# Mutating a minibinder against ribosomal-protein-alanine N-acetyltransferase

The target is a ribosomal-protein-alanine N-acetyltransferase from unclassified Deltaproteobacteria.

Target sequence: MNCQGLRVTPLDHSDLAPVAAVEQTLADSWSRHGLEAELAQPAGWQLVVRTTDGGAVLAYVFGRTVTDEGEILRLAVLPTARRRGVGSFLLRYLLDLLGRQGVRVCHLEVRAGNHGAIRLYEKMGFTVSGRRRAYYAVPPEDAVLMTKQPRQGEQA

Starting binder: SKNEKKFEKILKKIEKKLNKLYKKYKKKGLNDKQFEEVMKFIRDARKAMKKKLGPKIYAPFRKEFFNFLLEFQVKLLKLLKEFKAQ

The two are predicted to dock like this:
């Protein structure tokens, strides 16, 4: 990983204002109330990528784990941080963390037209596992379902 | 649909067993070892669901099943915290 000046930390309450502001610029945005509720989810995990010197939020991820199965619910990279490998950096950190916690498989859904996100997930070892017609409502769009399973020699 | 009914039938059986476990531990107490035993049951139930339905039939129901198990896990975690705080 070559992301100098960046670090991943748990998302906390002080991050909600900047995360909510980013959400307002995104499709399928989560409300501030929804972000607060998800931060309080006992089975949930929430991470941010920030600058080490200024603490500016560059990316974040929300998800949940049931026993050995994880699910990414939301992952966003700020426009100004895109194409700098921030998404890859966050996902590598997350998947390593989940693996150390005993998570053996991770799932997600993504808009079928979001080719950039799909390529990012494929780079991280996710593969297409299905499709849900009209899963997203506004605008209507299919979801591509993606899953990362353990590889041979990885934590079992 | 037929696949939906098959999924729901297996889910009902799992729900019934989990509810019995919850009621038992709510009455008698829950510790870390017992919590881990229930988590093992959940992992086994997920494997059984996948095996009984097969990968193609299971796939569209995976998220619903995940959310069902998540809600139970959260409920059981809250119960564990209550007993450990005593």
């Amino acid at each position: 990983m070559n992301c100098q000046g960046l670090r991943v930390t748990p998302l906390d309450h002080s991050d909600l204002a900047p995360v909510a502001a980013v959400e307002q610029t995104l499709a399928d945005s989560w409300s501030r109330h929804g972000l607060e509720a998800e931060l309080a989810q006992p089975a949930g995990w929430q991470l941010v990528v920030r600058t080490t010197d200024g603490g500016a939020v560059l990316a974040y991820v929300f998800g949940r784990t049931v026993t050995d199965e994880g699910e990414i619910l939301r992952l966003a990279v700020l426009p100004t941080a895109r194409r700098r490998g921030v998404g890859s950096f966050l996902l590598r950190y997350l998947l390593d963390l989940l693996g150390r916690q005993g998570v053996r498989v991770c799932h997600l859904e993504v808009r079928a037209g979001n080719h950039g996100a799909i390529r990012l997930y494929e780079k991280m070892g996710f593969t297409v596992s299905g499709r849900r017609r009209a899963y997203y409502a506004v605008p209507p769009e299919d979801a591509v379902l993606m899953t990362k399973q353990p590889r041979q020699g990885e934590q079992a | 649909s037929k696949n939906e009914k098959k999924f729901e039938k297996i889910l009902k059986k799992i729900e019934k067993k989990l509810n019995k476990l919850y009621k038992k531990y709510k009455k008698k107490g829950l510790n870390d070892k017992q919590f881990e035993e229930v988590m093992k049951f959940i992992r086994d139930a997920r494997k059984a669901m996948k095996k009984k339905l097969g990968p193609k039939i299971y796939a569209p129901f995976r998220k619903e099943f995940f959310n069902f198990l998540l809600e139970f896990q959260v409920k059981l975690l809250k119960l564990l915290k209550e007993f450990k705080a005593q």

Nothing here is measured: the structures are computed, and each mutation's effect is inferred from how a prediction model rates the interface.

1. What happens when I42R and R46Y are made together in the binder's second helix? Predicted binding is much weaker. In the starting design, I42 rests against target T67, while R46 forms salt bridges with target D68 and E69 and hydrogen bonds with T67 and the V66 backbone. The variant cannot be placed reliably. Removing a positive charge from this acidic patch is a plausible cause, but I42R may share the blame.

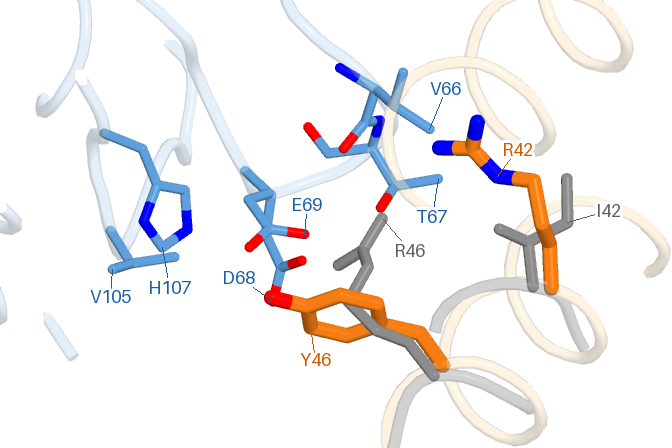
I42R and R46Y are laid onto the earlier pose, with old side chains gray, new ones orange and target residues, including V66 to E69, blue. In every panel, a dashed line is a polar contact in that particular model; the text goes by what most predictions agree on, which may be fewer bonds.

2. How does the starting design respond to P60G and K78L, both in helix 3? The modelled interface improves, and both mutations are carried forward in the best design so far. Binder P60 only grazed target R132, and neither new residue makes a lasting contact, although binder R62 gains a hydrogen bond to target H107. The benefit may be indirect, and it cannot be assigned to either mutation.

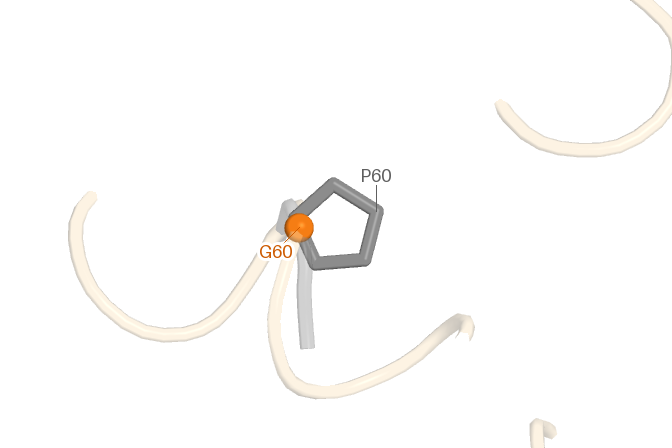
P60G is shown with no target residue near enough to draw.

3. What does M39Y do in helix 2? Predicted binding is about the same, so methionine stays. The tyrosine still lies against target T67 and adds a hydrogen bond to its backbone. Losses elsewhere may offset this: binder R62 gives up its bond to target H107, and binder L70 leaves target A43.

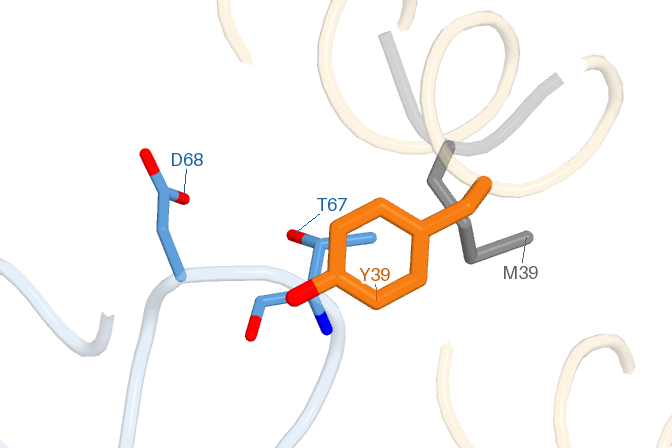
M39Y is shown beside target T67 and D68.

4. What follows from pairing R46E in helix 2 with N67L in helix 3? The modelled interaction gets far weaker, with no dependable pose, and the pair is dropped. Binder N67 only brushed target R64, whereas binder R46 paired with target D68 and E69. A glutamate would probably repel those acids, though its effect is not isolated here.

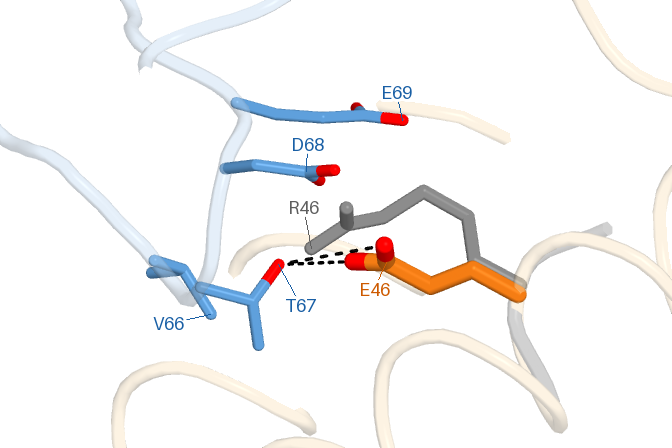
R46E is shown with target V66, T67, D68 and E69.

5. How do R62N and F66R fare together in helix 3? They are predicted to impair binding severely. Binder N62 still hydrogen-bonds to target H107 but lacks the salt bridges to target E71 and E109. The new R66 takes those over, yet loses the phenylalanine's packing on target R64, T65, V66, E69 and G70. Relocating the charge apparently cannot replace the original arrangement of arginine and ring.

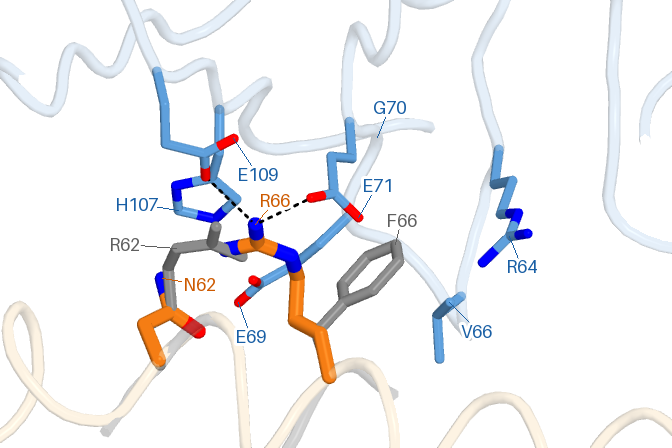
R62N and F66R are shown among target residues including V66, E71, H107 and E109.

6. What if the only mutation is F66Y? The modelled interface deteriorates sharply. Tyrosine hydrogen-bonds to the backbone of target R64, V66 and E69, but no longer packs against R64, T65 or G70. Binder R62 and K63 also lose contacts. The site seems to fit a plain phenyl ring closely, so the new bonds may not repay the cost of accommodating a hydroxyl and stripping away its water.

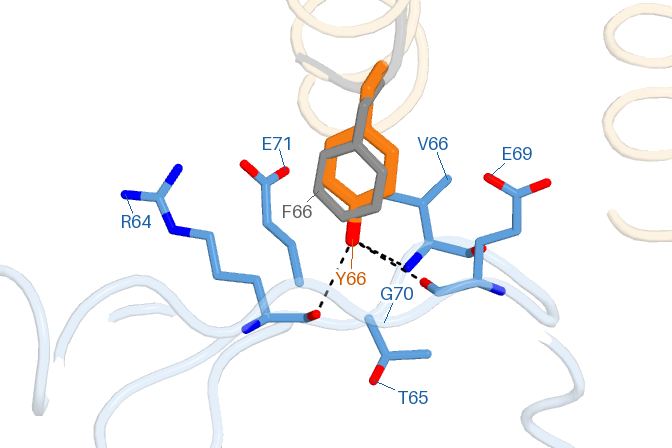
F66Y is shown against target R64 to V66 and E69 to E71.

7. What is the effect of K63E with Q73R, both in helix 3? Predicted binding is far weaker, and no trustworthy pose emerges. Binder K63 had formed salt bridges with target E71 and E109, and binder Q73 had hydrogen-bonded to the backbone of target T65 and T67. Charge repulsion at the first site, a poor fit at the second, or both could be responsible.

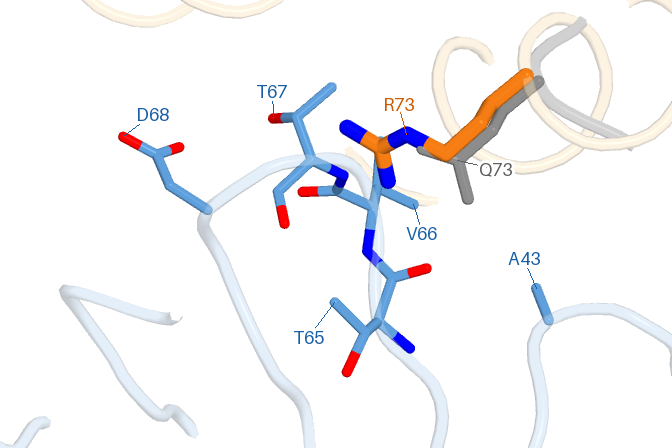
Q73R is laid onto the earlier pose, near target A43 and T65 to D68.

8. How does R62W alone affect the design? The modelled interaction gets much weaker. Tryptophan lies against target E71 and H107, but the arginine's salt bridges to target E71 and E109 are gone, as is its hydrogen bond to H107. This acidic part of the target's strands appears to favor a positive charge over aromatic bulk.

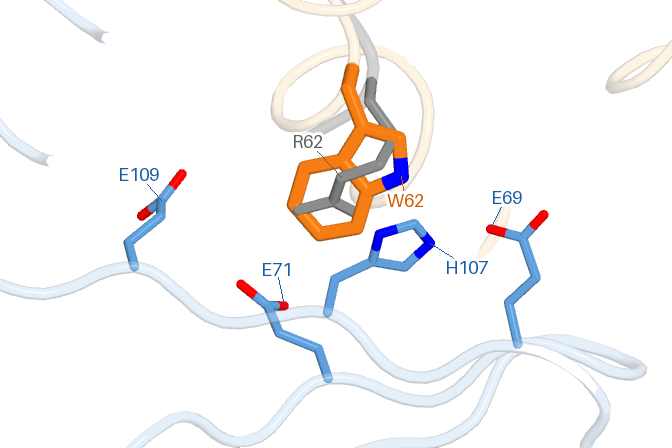
R62W is shown with target E69, E71, H107 and E109.

9. Farther along helix 3, what does L77F do? It leaves predicted binding essentially unchanged and is not kept. The ring makes fuller contact with target P42, which leucine only skimmed. However, binder F66 loses touch with target G70 and binder R62 loses its bond to target H107, perhaps cancelling any gain.

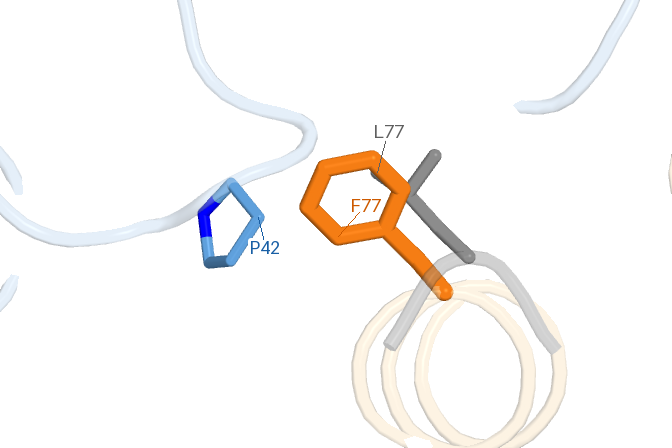
L77F is shown next to target P42.

10. What happens when R46W accompanies F66Y? The modelled interface deteriorates greatly. Tryptophan rests on target V66 and E69 without the arginine's salt bridges or hydrogen bonds, while binder K50 picks up a salt bridge to target E69. The tyrosine again trades packing for backbone bonds. Since F66Y is very costly alone, this variant says little about R46W itself.

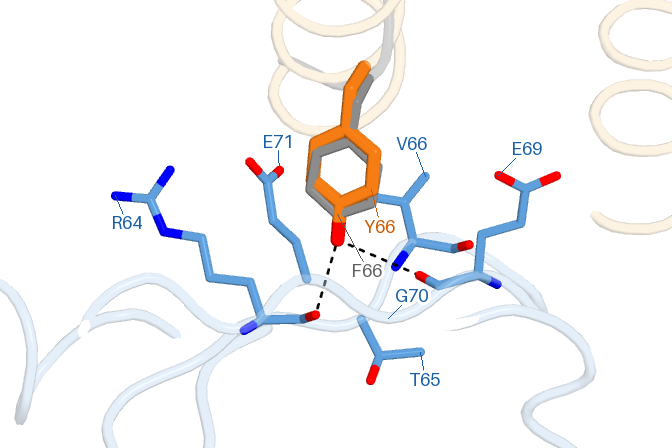
F66Y is shown with target residues including R64, V66, E69 and E71.

11. What does K63H change in helix 3? The modelled interaction holds about steady, and lysine is retained. Histidine replaces the salt bridges to target E71 and E109 with a hydrogen bond to E71. A polar contact may be enough here, possibly because binder R62 still pairs with both acids.

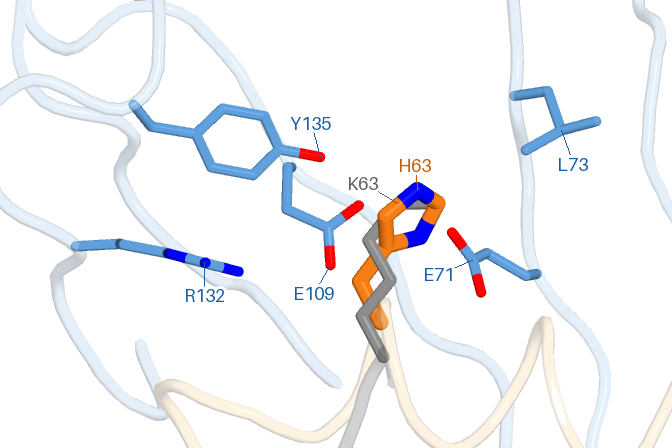
K63H is shown with target E71, L73, E109, R132 and Y135.

12. How does the combination of F66H and Q73Y fare? It is predicted to impair binding. Histidine touches target V66 and hydrogen-bonds to target E71, but gives up most of the phenylalanine's packing. Binder Y73 lies against target A43, V66 and T67 without the glutamine's bonds to the target backbone. Either loss could explain the result.

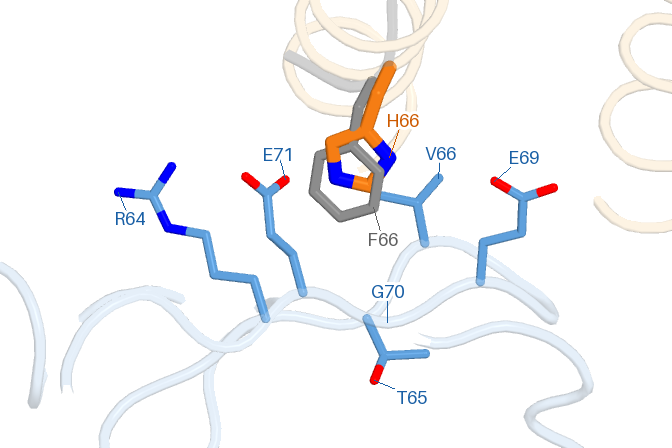
F66H is shown beside target R64 to V66 and E69 to E71.

13. What comes of K47L in helix 2 together with K63W? Predicted binding is much weaker, and the binder's placement becomes uncertain. Binder K47 had no consistent contact, so suspicion falls on the tryptophan, which may be too bulky and nonpolar beside target E71 and E109. Charge loss at 63 seems an insufficient reason, given that histidine is tolerated, and a role for K47L cannot be excluded.

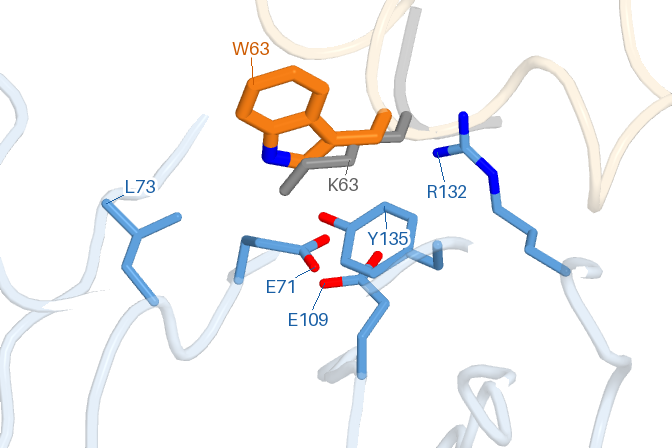
K63W is shown among target E71, L73, E109, R132 and Y135.

14. What does R43Y do in helix 2? The modelled interaction gets weaker. Arginine lay against target T67 and D68, whereas tyrosine reaches only D68, and binder R62 and F66 also shed contacts. Although R43 made no salt bridge, its flexibility and positive charge may suit this acidic loop better than a rigid, neutral ring.

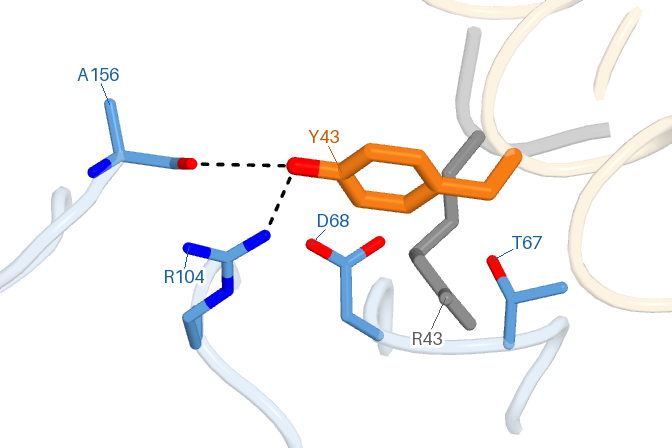
R43Y is shown with target residues including T67 and D68.

15. How do A59E and F72Y in helix 3 affect the design? The modelled interface is about as good as before, and neither is adopted. Where alanine only grazed target S129 and L145, binder E59 hydrogen-bonds to S129, packs against L145 and bonds through its backbone to target R132. Binder position 72 still has no stable contact. Meanwhile, binder R62 loses its salt bridge to target E71, which may balance the gains.

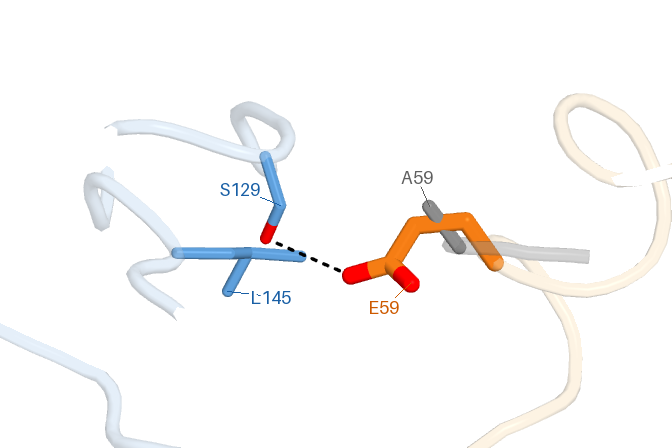
A59E is shown beside target S129 and L145.

16. What is the effect of M39Q in helix 2? Predicted binding is stronger, and this variant becomes the best design so far. Glutamine rests on target T67 just as methionine did, and binder L70 loses its contact with target A43. A polar side chain may suit this polar loop, but the contacts do not explain the gain.

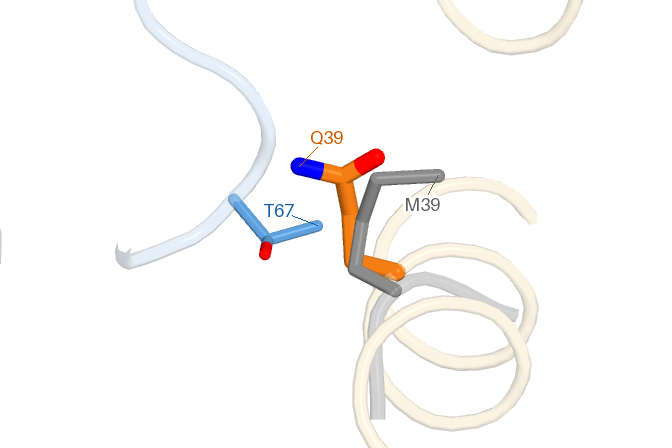
M39Q is shown next to target T67.

The best design overall carries M39Q, P60G and K78L, and its interface is predicted with confidence: SKNEKKFEKILKKIEKKLNKLYKKYKKKGLNDKQFEEVQKFIRDARKAMKKKLGPKIYAGFRKEFFNFLLEFQVKLLLLLKEFKAQ

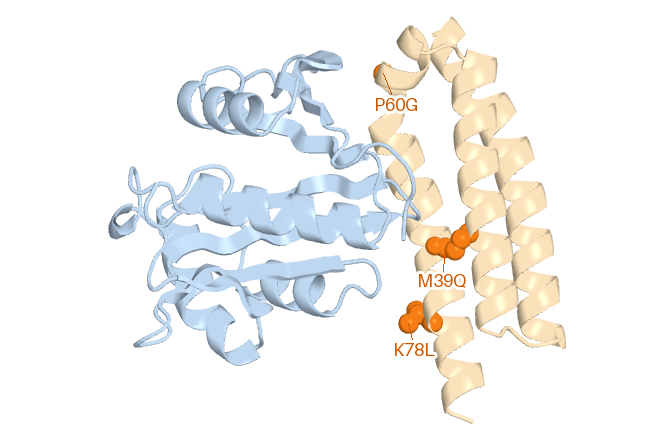
The final complex has the target in pale blue and the binder in pale orange, with side chains that differ from the start as orange spheres.

The predictions favor a binder that covers the target's R64 to E71 stretch and meets the nearby acids with positive charge. Single mutations give the clearest support for binder F66, which packs broadly along that stretch, R62, which pairs with target E71 and E109, and R43, beside target T67 and D68. Binder R46 and Q73 supply polar bonds that also look worth preserving, though neither is mutated alone. Binder position 63 accepts lysine or histidine.

Around this core, the predictions favor glutamine at binder position 39 and the pairing of G60 with L78. In the final model, the G60 backbone bonds to target R132, and binder V74, L77 and L78 form a nonpolar patch against target P42. The predictions argue against tyrosine at binder positions 43 and 66, tryptophan at 62 and, less certainly, acidic or large aromatic residues at 46 and 63. They also discourage adding hydrogen bonds at the expense of existing packing or charge pairing.